# Changing a nanobody at the surface of a PDZ domain-containing protein

The starting design is a 116-residue nanobody, modelled with its three CDR loops and part of its framework against a PDZ domain-containing protein from Symbiodinium. The target sequence may represent just one domain of that protein.

Target sequence: MADTGRTLGEEFDVMLSGGSGKWRLGAFTFKEHNGLRIAAIHSTGALCDWNKAHPEKQVKAGDLLVEIDSQKPEGGMRGNGKELYEELLRVPRPCRLVIGAGPLHVG

Starting nanobody: EVQLVESGGGQVETGGSLRLSCQASGSLSSLDGVAWFRQRPGKEREFVATIEIKDGSTTYGSSVKGRFTISRDNAKSTVYLQMNSLKPEDTAVYYCYAQDPRDDSWGQGTQVTVSS

Co-folded model of the target and the binder:
């Protein structure tokens, strides 16, 4: 099937709708200076669920998480990979993630 | 900060097997995940396999799926990579990487060489 016409670095929103209790992003990540790199997406978790529900707007390995919006009055939080990783540990759902499209890789 | 030491690398013929070990300085239960990456000659580091520590789920890179298996031994604070059906293109320095809530850590790497 044809790939999406993704432009490297182009940002798109991922809306993680709420469930009760603890949740997991479902990704292995790298902490980088400009964001949190999605190195692999697990077969379970919020990103996997998002990808199943949004086949034209999937998060892929290589993408970069650049912002988390927890709907606090301060607005969304941008930061380095360590700051974003720590925010994921405490952010409740629903929340909005801003993802920068990464390069396409042949693994 | 967790310290990681890889071992088990070496030379093997095509079709052979090796098992890599990644020993962590502390309990694995303090980590979110552990992964293996590799750097082939002239290439950037690439993802190989990962295991989520809390639920044991695994994910593999497409080039190794079906041939490599990641596993763990909590009592030894060690994560393994069993590499079967090795090919010359698997020749690389293999690195262990630990995802920690506060800081991540890389190991020093172990060389795997697969001869034709």
């Amino acid at each position: 099937m044809a790939d999406t016409g993704r432009t490297l670095g182009e940002e798109f929103d991922v809306m993680l709708s709420g469930g009760s209790g603890k949740w997991r992003l479902g990704a292995f990540t790298f902490k980088e200076h400009n964001g949190l790199r999605i190195a692999a997406i697990h077969s379970t978790g919020a990103l996997c669920d998002w990808n199943k529900a949004h086949p034209e707007k999937q998060v892929k390995a290589g993408d970069l998480l650049v912002e988390i919006d927890s709907q606090k009055p301060e607005g969304g939080m941008r930061g380095n990979g360590k700051e974003l990783y720590e925010e994921l540990l405490r952010v409740p759902r629903p929340c909005r993630l801003v993802i920068g499209a990464g390069p396409l890789h042949v693994g | 900060e967790v310290q990681l030491v890889e071992s088990g690398g070496g030379q093997v013929e095509t079709g052979g097997s090796l098992r890599l070990s990644c020993q962590a300085s502390g309990s694995l239960s303090s980590l979110d995940g552990v992964a293996w990456f590799r750097q082939r000659p002239g290439k950037e580091r690439e993802f190989v396999a990962t295991i989520e520590i809390k639920d044991g789920s695994t994910t593999y890179g497409s080039s190794v799926k079906g041939r490599f298996t990641i596993s763990r031994d909590n009592a030894k604070s060690t994560v393994y990579l069993q590499m079967n059906s090795l090919k010359p293109e698997d020749t690389a320095v293999y690195y262990c990487y630990a995802q920690d809530p506060r800081d991540d850590s890389w190991g020093q790497g172990t060389q795997v060489t697969v001869s034709s």

Residues are numbered sequentially along each chain, without an antibody numbering scheme. All structures and outcomes here come from computational prediction, and none has been confirmed by experiment.

The nanobody's A35, F37, T50, Y97 and W106 cover F28 and F30, aromatic residues on a target strand, while its F47 rests against target A40. In CDR2, E52 forms a salt bridge with target R24, and both E52 and T59 hydrogen-bond to target H42. CDR3 runs past target T29 and K31 toward a helix bearing K82 and Y85, and D32 in CDR1 hydrogen-bonds to that tyrosine.

Each round changes the incumbent, the leading design at that point, and is judged against it.

## Round 1: D100Q

What happens when an aspartate in CDR3 becomes glutamine? D100Q leaves predicted binding about the same, and the incumbent stays.

Either residue hydrogen-bonds to target K31 through its own backbone, which may explain why the side chain matters little. Elsewhere, binder E52 loses its salt bridge to target R24 and binder R102 its backbone bond to target K82, at no evident cost.

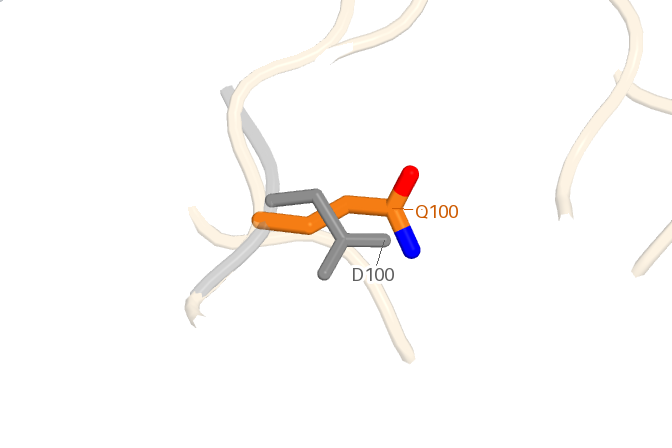
Close-up of D100Q, with the old side chain gray and the new one orange; target residues, blue in these close-ups, are too distant to be drawn here. Only one of the repeated predictions is pictured each time, with dashes for its possible hydrogen bonds; the description keeps to bonds found in a majority of the models.

## Round 2: T59F

How does an aromatic ring fare in this CDR2 position? T59F comes out level in the prediction and is not kept.

The threonine hydrogen-bonds to target H42, whereas the phenylalanine lies against it. A histidine ring can take part in both polar and stacking interactions, so this looks like an even trade.

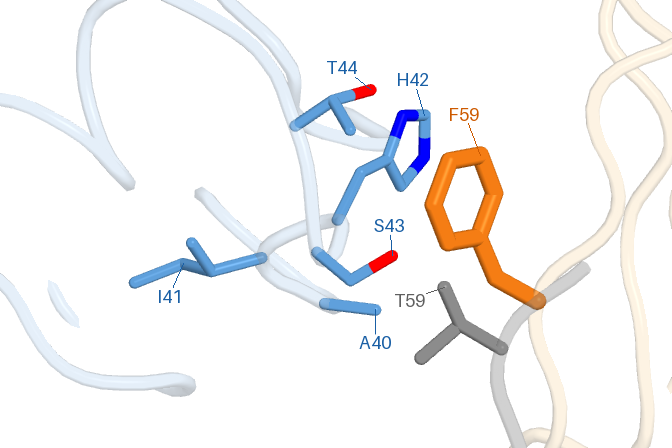
T59F beside target A40, I41, H42, S43 and T44.

## Round 3: T59Y and Q99Y

What do tyrosines in both CDR2 and CDR3 do? T59Y with Q99Y is predicted to weaken binding, so the incumbent stays.

The variant has no reliable placement on the target. In the incumbent, T59 bonds to target H42, while Q99 fits against target F28 and Y85 and hydrogen-bonds to both the side chain and backbone of target T29. Since position 59 tolerates phenylalanine, a bulky ring at 99 is the likelier problem, though the pair does not isolate it.

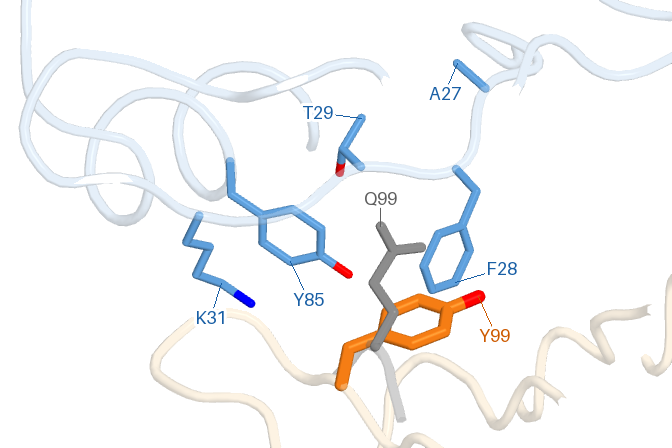
Q99Y with target A27, F28, T29, K31 and Y85.

## Round 4: D103Q

Does the charge at CDR3 position 103 matter? D103Q is about as likely to bind, by the model, and is set aside.

The aspartate only grazes target K31, and the glutamine finds no consistent partner. Binder Q99 gains a hydrogen bond to target Y85, while binder D100 loses its backbone bond to target K31. Position 103 appears peripheral.

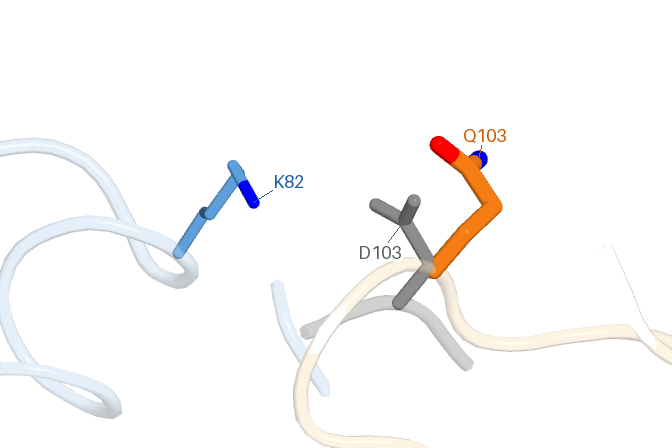
D103Q near target K82.

## Round 5: Y97N and P101I

What follows from replacing a tyrosine and a proline in CDR3? Y97N with P101I is expected to enhance affinity, and this variant becomes the incumbent.

Y97 lies against target F28 and F30, while the smaller N97 keeps only F28. P101 rests on target Y85, whereas I101 reaches E86 and L89 on the same helix and makes a backbone hydrogen bond to target K82. In CDR2, T50 leaves target F28, and both T50 and T59 settle against target H42.

A branched hydrocarbon suits the target's leucine, and removing proline frees a backbone NH. That makes I101 a plausible contributor, but this round cannot divide the credit.

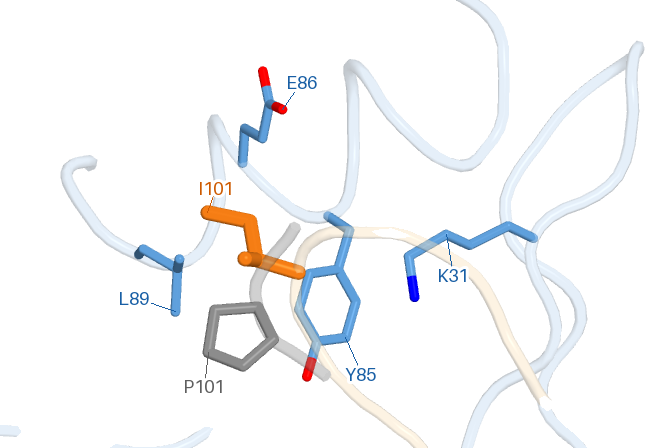
P101I with target K31, Y85, E86 and L89.

## Round 6: Q99L and D104E

How does CDR3 respond to a leucine and a longer acid? Q99L with D104E is a far poorer predicted binder and is dropped.

The model cannot place it with confidence. Leucine lacks the amide with which Q99 bonds to target T29. Glutamate keeps the charge of D104 but lengthens a side chain that forms a salt bridge with target K31 and bonds to its backbone. Either change could be responsible.

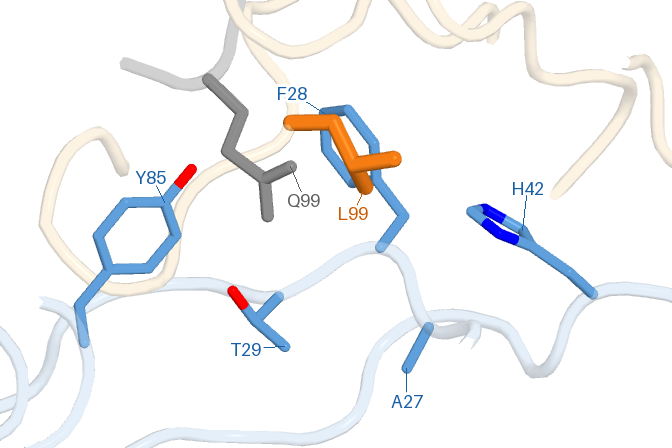
Q99L, with the variant laid onto the earlier design's pose, among target A27, F28, T29, H42 and Y85.

## Round 7: Q99D

What about aspartate alone at position 99? Q99D is predicted to weaken binding sharply, and the incumbent stays.

No dependable pose emerges, and this time a single change is responsible. Aspartate is shorter than glutamine and negatively charged. It probably cannot reach target T29 in the same way, and it may bring a charge into the space by target F28 and Y85 without compensating bonds.

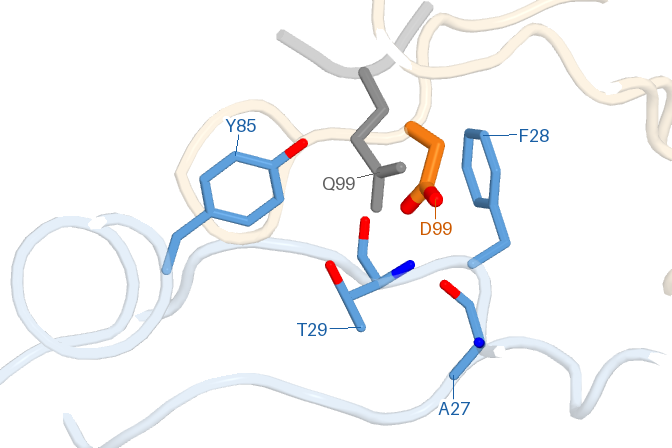
Q99D, overlaid on the earlier design's pose, with target A27, F28, T29 and Y85.

## Round 8: T50E and D100T

What if CDR2 gains an acid while CDR3 loses one? T50E with D100T comes out far behind in the prediction and is discarded.

The binding arrangement becomes uncertain. In the incumbent, the small T50 sits against target H42, where glutamate might be crowded or poorly solvated. D100 bonds to target K31 through its backbone and tolerates glutamine, which casts more suspicion on T50E. Still, a branched threonine at 100 could alter the loop.

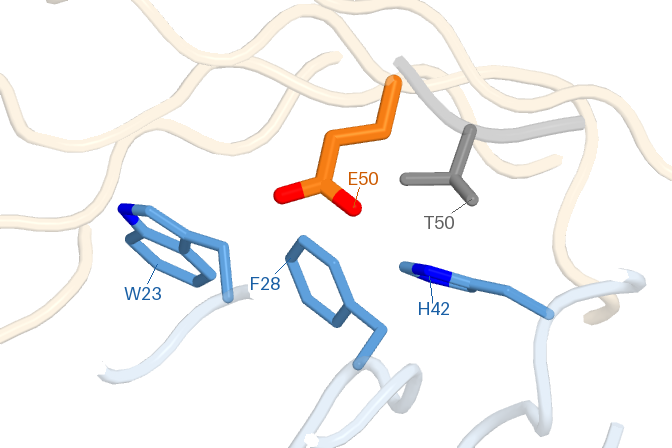
T50E with target W23, F28 and H42.

## Round 9: D100Q and I101L

How do glutamine and leucine fare side by side in CDR3? D100Q with I101L is expected to reduce affinity, so neither is carried forward.

Q100 preserves the backbone bond to target K31. L101 keeps contact with target E86 and L89 and adds Y85, but lacks the backbone bond from I101 to target K82. Binder R102 gains a backbone bond to target K31, and binder T59 slips off target H42.

D100Q is neutral in the starting design, so the different branching of leucine may be the cause. The contacts alone do not clearly explain the loss.

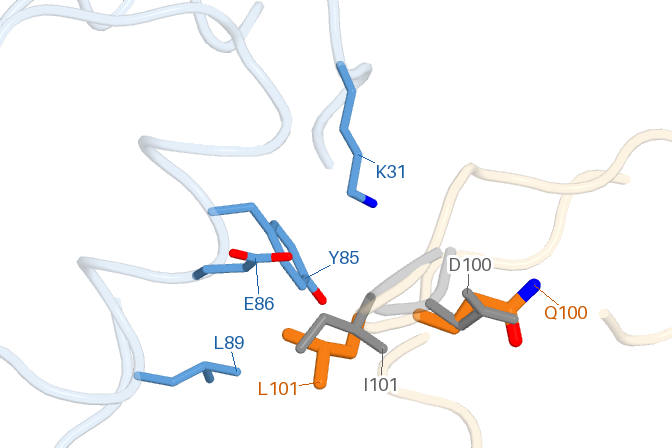
I101L and D100Q with target K31, Y85, E86 and L89.

## Round 10: T50Q and E52Y

What is the effect of enlarging two CDR2 side chains? T50Q with E52Y is much less likely to bind, by the model, and the incumbent stays.

The prediction settles on no trustworthy pose. Tyrosine cannot replace the salt bridge from E52 to target R24, and it may disturb that residue's hydrogen bond and close fit with target H42. Glutamine at 50 adds bulk beside the same histidine. Both variants that lengthen T50 fare badly, but each carries another change.

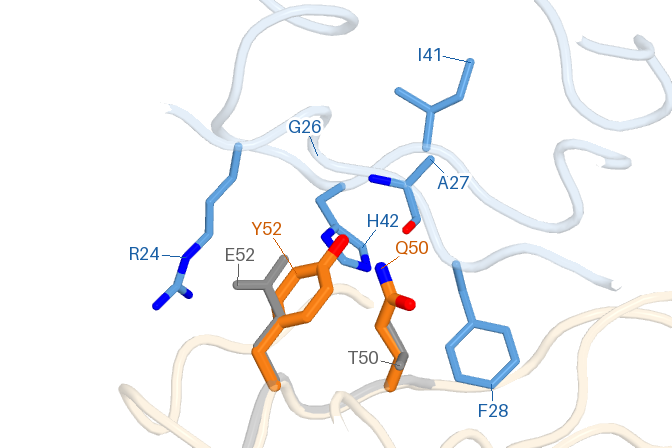
E52Y and T50Q, laid onto the earlier design's pose, with target R24, G26, A27, F28, I41 and H42.

## Round 11: R102K

Are two basic residues interchangeable in CDR3? R102K is a poorer predicted binder and is not kept.

Arginine and lysine both merely brush target K31 and K82, so their own contacts do not explain the result. The neighbouring I101 loses contact with target E86, which suggests an indirect effect on how the loop sits.

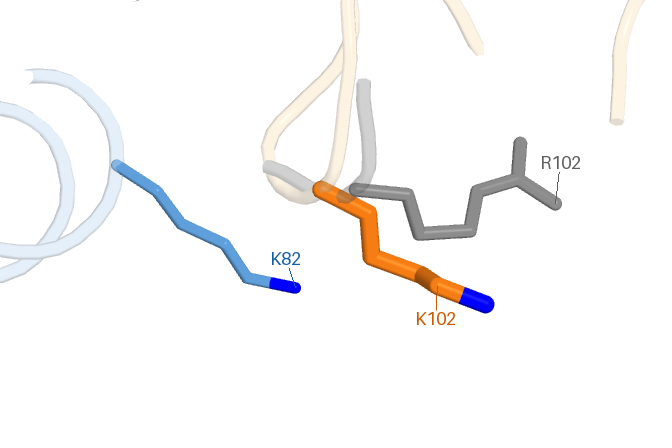
R102K near target K82.

## Round 12: Q99E and I101P

What comes of glutamate at 99 together with the original proline at 101? Q99E with I101P falls behind in the prediction, leaving the incumbent in place.

E99 has the length of glutamine and reproduces its contacts with target F28, T29 and Y85. P101 returns to target Y85, giving up E86, L89 and the backbone bond to K82. The reduced hold on the helix could account for the loss, though a cost from the new charge at 99 cannot be excluded.

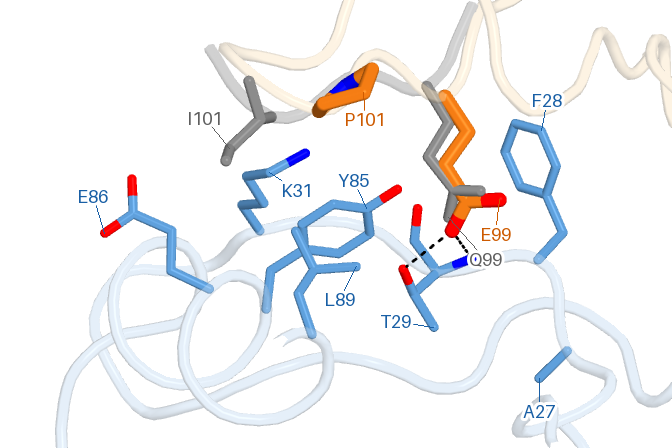
Q99E and I101P with target A27, F28, T29, K31, Y85, E86 and L89.

## Round 13: G33E

What happens when a CDR1 glycine acquires an acidic side chain? G33E is predicted to strengthen binding and gives the new incumbent.

Glycine hardly reaches target F28. Glutamate lays its methylene groups against that ring and hydrogen-bonds to target H42, so it seems to fill a vacancy with suitable chemistry along its length.

The surroundings adjust too. Binder T58 gains a backbone bond to target S43, and binder T50 leaves target H42. Binder Q99 gains a bond to target K31 while losing its bond to the T29 side chain and its contact with Y85.

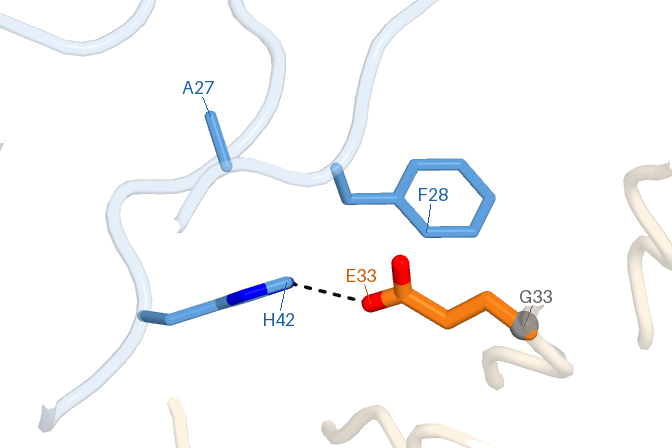
G33E with target A27, F28 and H42.

## Round 14: D103E

Does a longer acid at position 103 make a difference? D103E leaves expected affinity essentially unchanged and is not adopted.

Like aspartate, glutamate only skims target K31, so the extra length produces no salt bridge. Binder D104 moves against target F30, without a clear benefit.

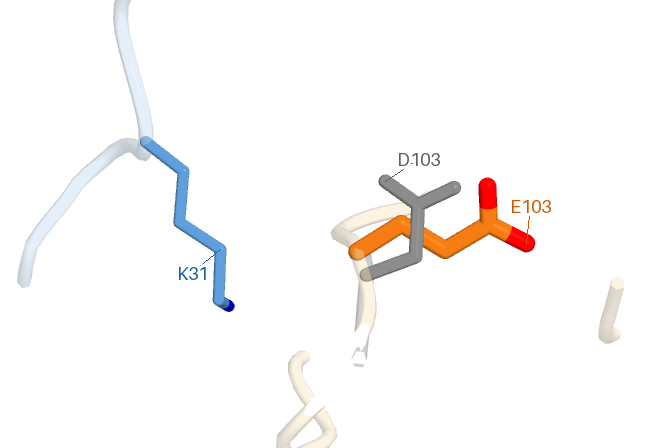
D103E near target K31.

## Round 15: D104N

What does swapping an acid for its amide do late in CDR3? D104N comes out ahead in the prediction and takes over as the incumbent.

By this stage D104 no longer has its salt bridge to target K31 and only brushes target F30. N104 rests against F30 and hydrogen-bonds to the backbone of target T29. Binder Q99 releases target K31, regains its bond to the T29 side chain, and both touches and bonds to target Y85.

A neutral amide can donate a hydrogen bond and is easier to bury beside an aromatic ring than a carboxylate, which probably explains the gain.

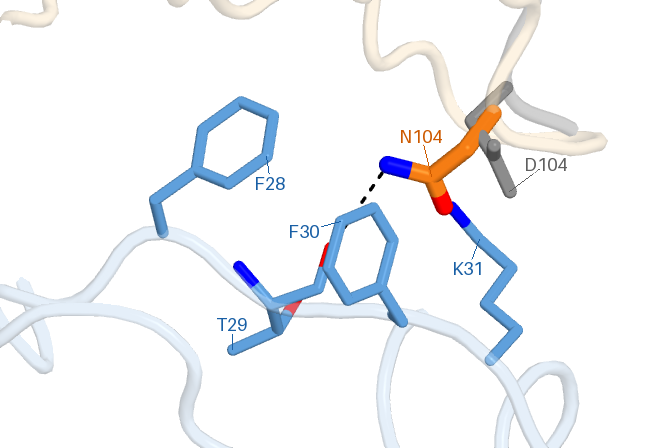
D104N with target F28, T29, F30 and K31.

## Round 16: D103N

How does the same swap play out one position earlier? D103N makes no appreciable difference to predicted binding, and the incumbent stays.

Both side chains remain on the fringe of target K31. Binder R102 gains contact with target K82 and binder N104 bonds to the backbone of target K31, while binder I101 loses contact with target Y85. These shifts appear to balance.

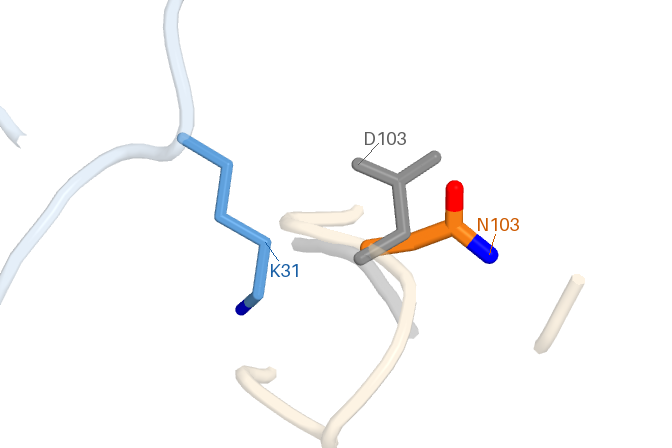
D103N near target K31.

## Round 17: I101P

What does proline at 101 do on its own? I101P is expected to reduce affinity, so isoleucine remains.

In the incumbent, I101 lies across target Y85, E86 and L89. Proline makes only glancing contact with target K31, K82, Y85 and E86, and binder T58 loses its backbone bond to target S43. This single change supports the inference that isoleucine's fit against the helix contributes in rounds 5 and 12.

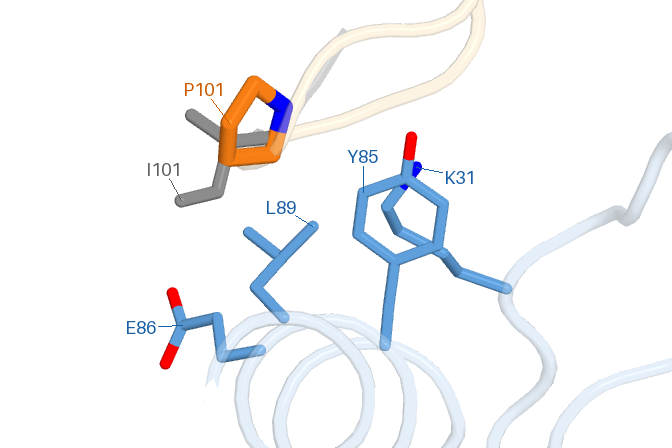
I101P with target K31, Y85, E86 and L89.

## Round 18: D103E

How does glutamate at 103 behave with N104 beside it? D103E again ties with the incumbent in the prediction and is left out.

Neither acid does more than graze target K31. Binder N104 adds a hydrogen bond to the backbone of that lysine, but an extra contact does not necessarily improve the predicted interface as a whole.

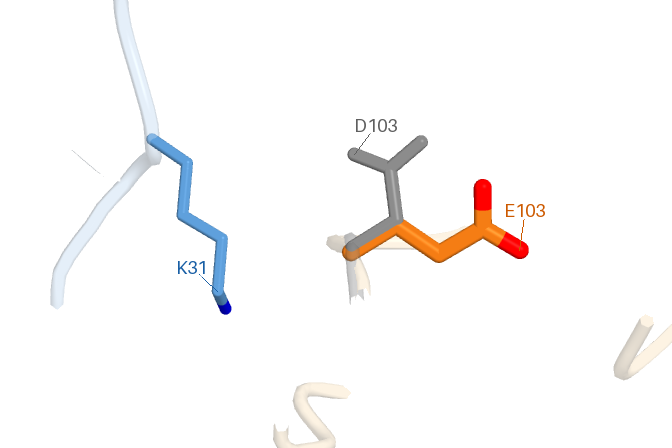
D103E beside target K31.

## The resulting design

The best design overall comes from round 15 and carries G33E, Y97N, P101I and D104N. It is a far better predicted binder than the starting nanobody, and its interface is modelled with confidence.

Final nanobody: EVQLVESGGGQVETGGSLRLSCQASGSLSSLDEVAWFRQRPGKEREFVATIEIKDGSTTYGSSVKGRFTISRDNAKSTVYLQMNSLKPEDTAVYYCNAQDIRDNSWGQGTQVTVSS

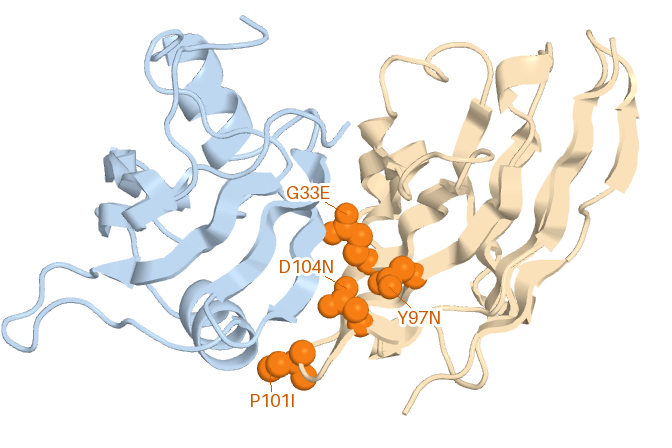
The whole final complex, with the target pale blue, the binder pale orange and the side chains that differ from the start shown as orange spheres.

## What this target wants from a binder

The predictions favor covering target F28 and F30 while supplying hydrogen bonds to the strand between them. The binder's A35, F37, N97 and W106 provide cover, although the value of N97 is never tested alone. Amides suit positions 99 and 104, where they can rest against aromatic rings and bond to target T29. Glutamate can reproduce the contacts at 99, but shows no advantage.

Around target H42, the predictions favor glutamate at binder position 33, alongside the original E52, which also pairs with target R24. Against the helix at target Y85, E86 and L89, they favor isoleucine at 101 over proline and probably over leucine. Arginine is preferred to lysine at 102, for reasons that remain unclear.

Position 103 accepts every acid and amide tried, 59 tolerates phenylalanine, and 100 tolerates glutamine in the starting design. The clearest thing to avoid is aspartate at 99. Leucine or tyrosine at 99, longer side chains at 50, tyrosine at 52 and glutamate at 104 also warrant caution, though the predictions against them come only from paired changes.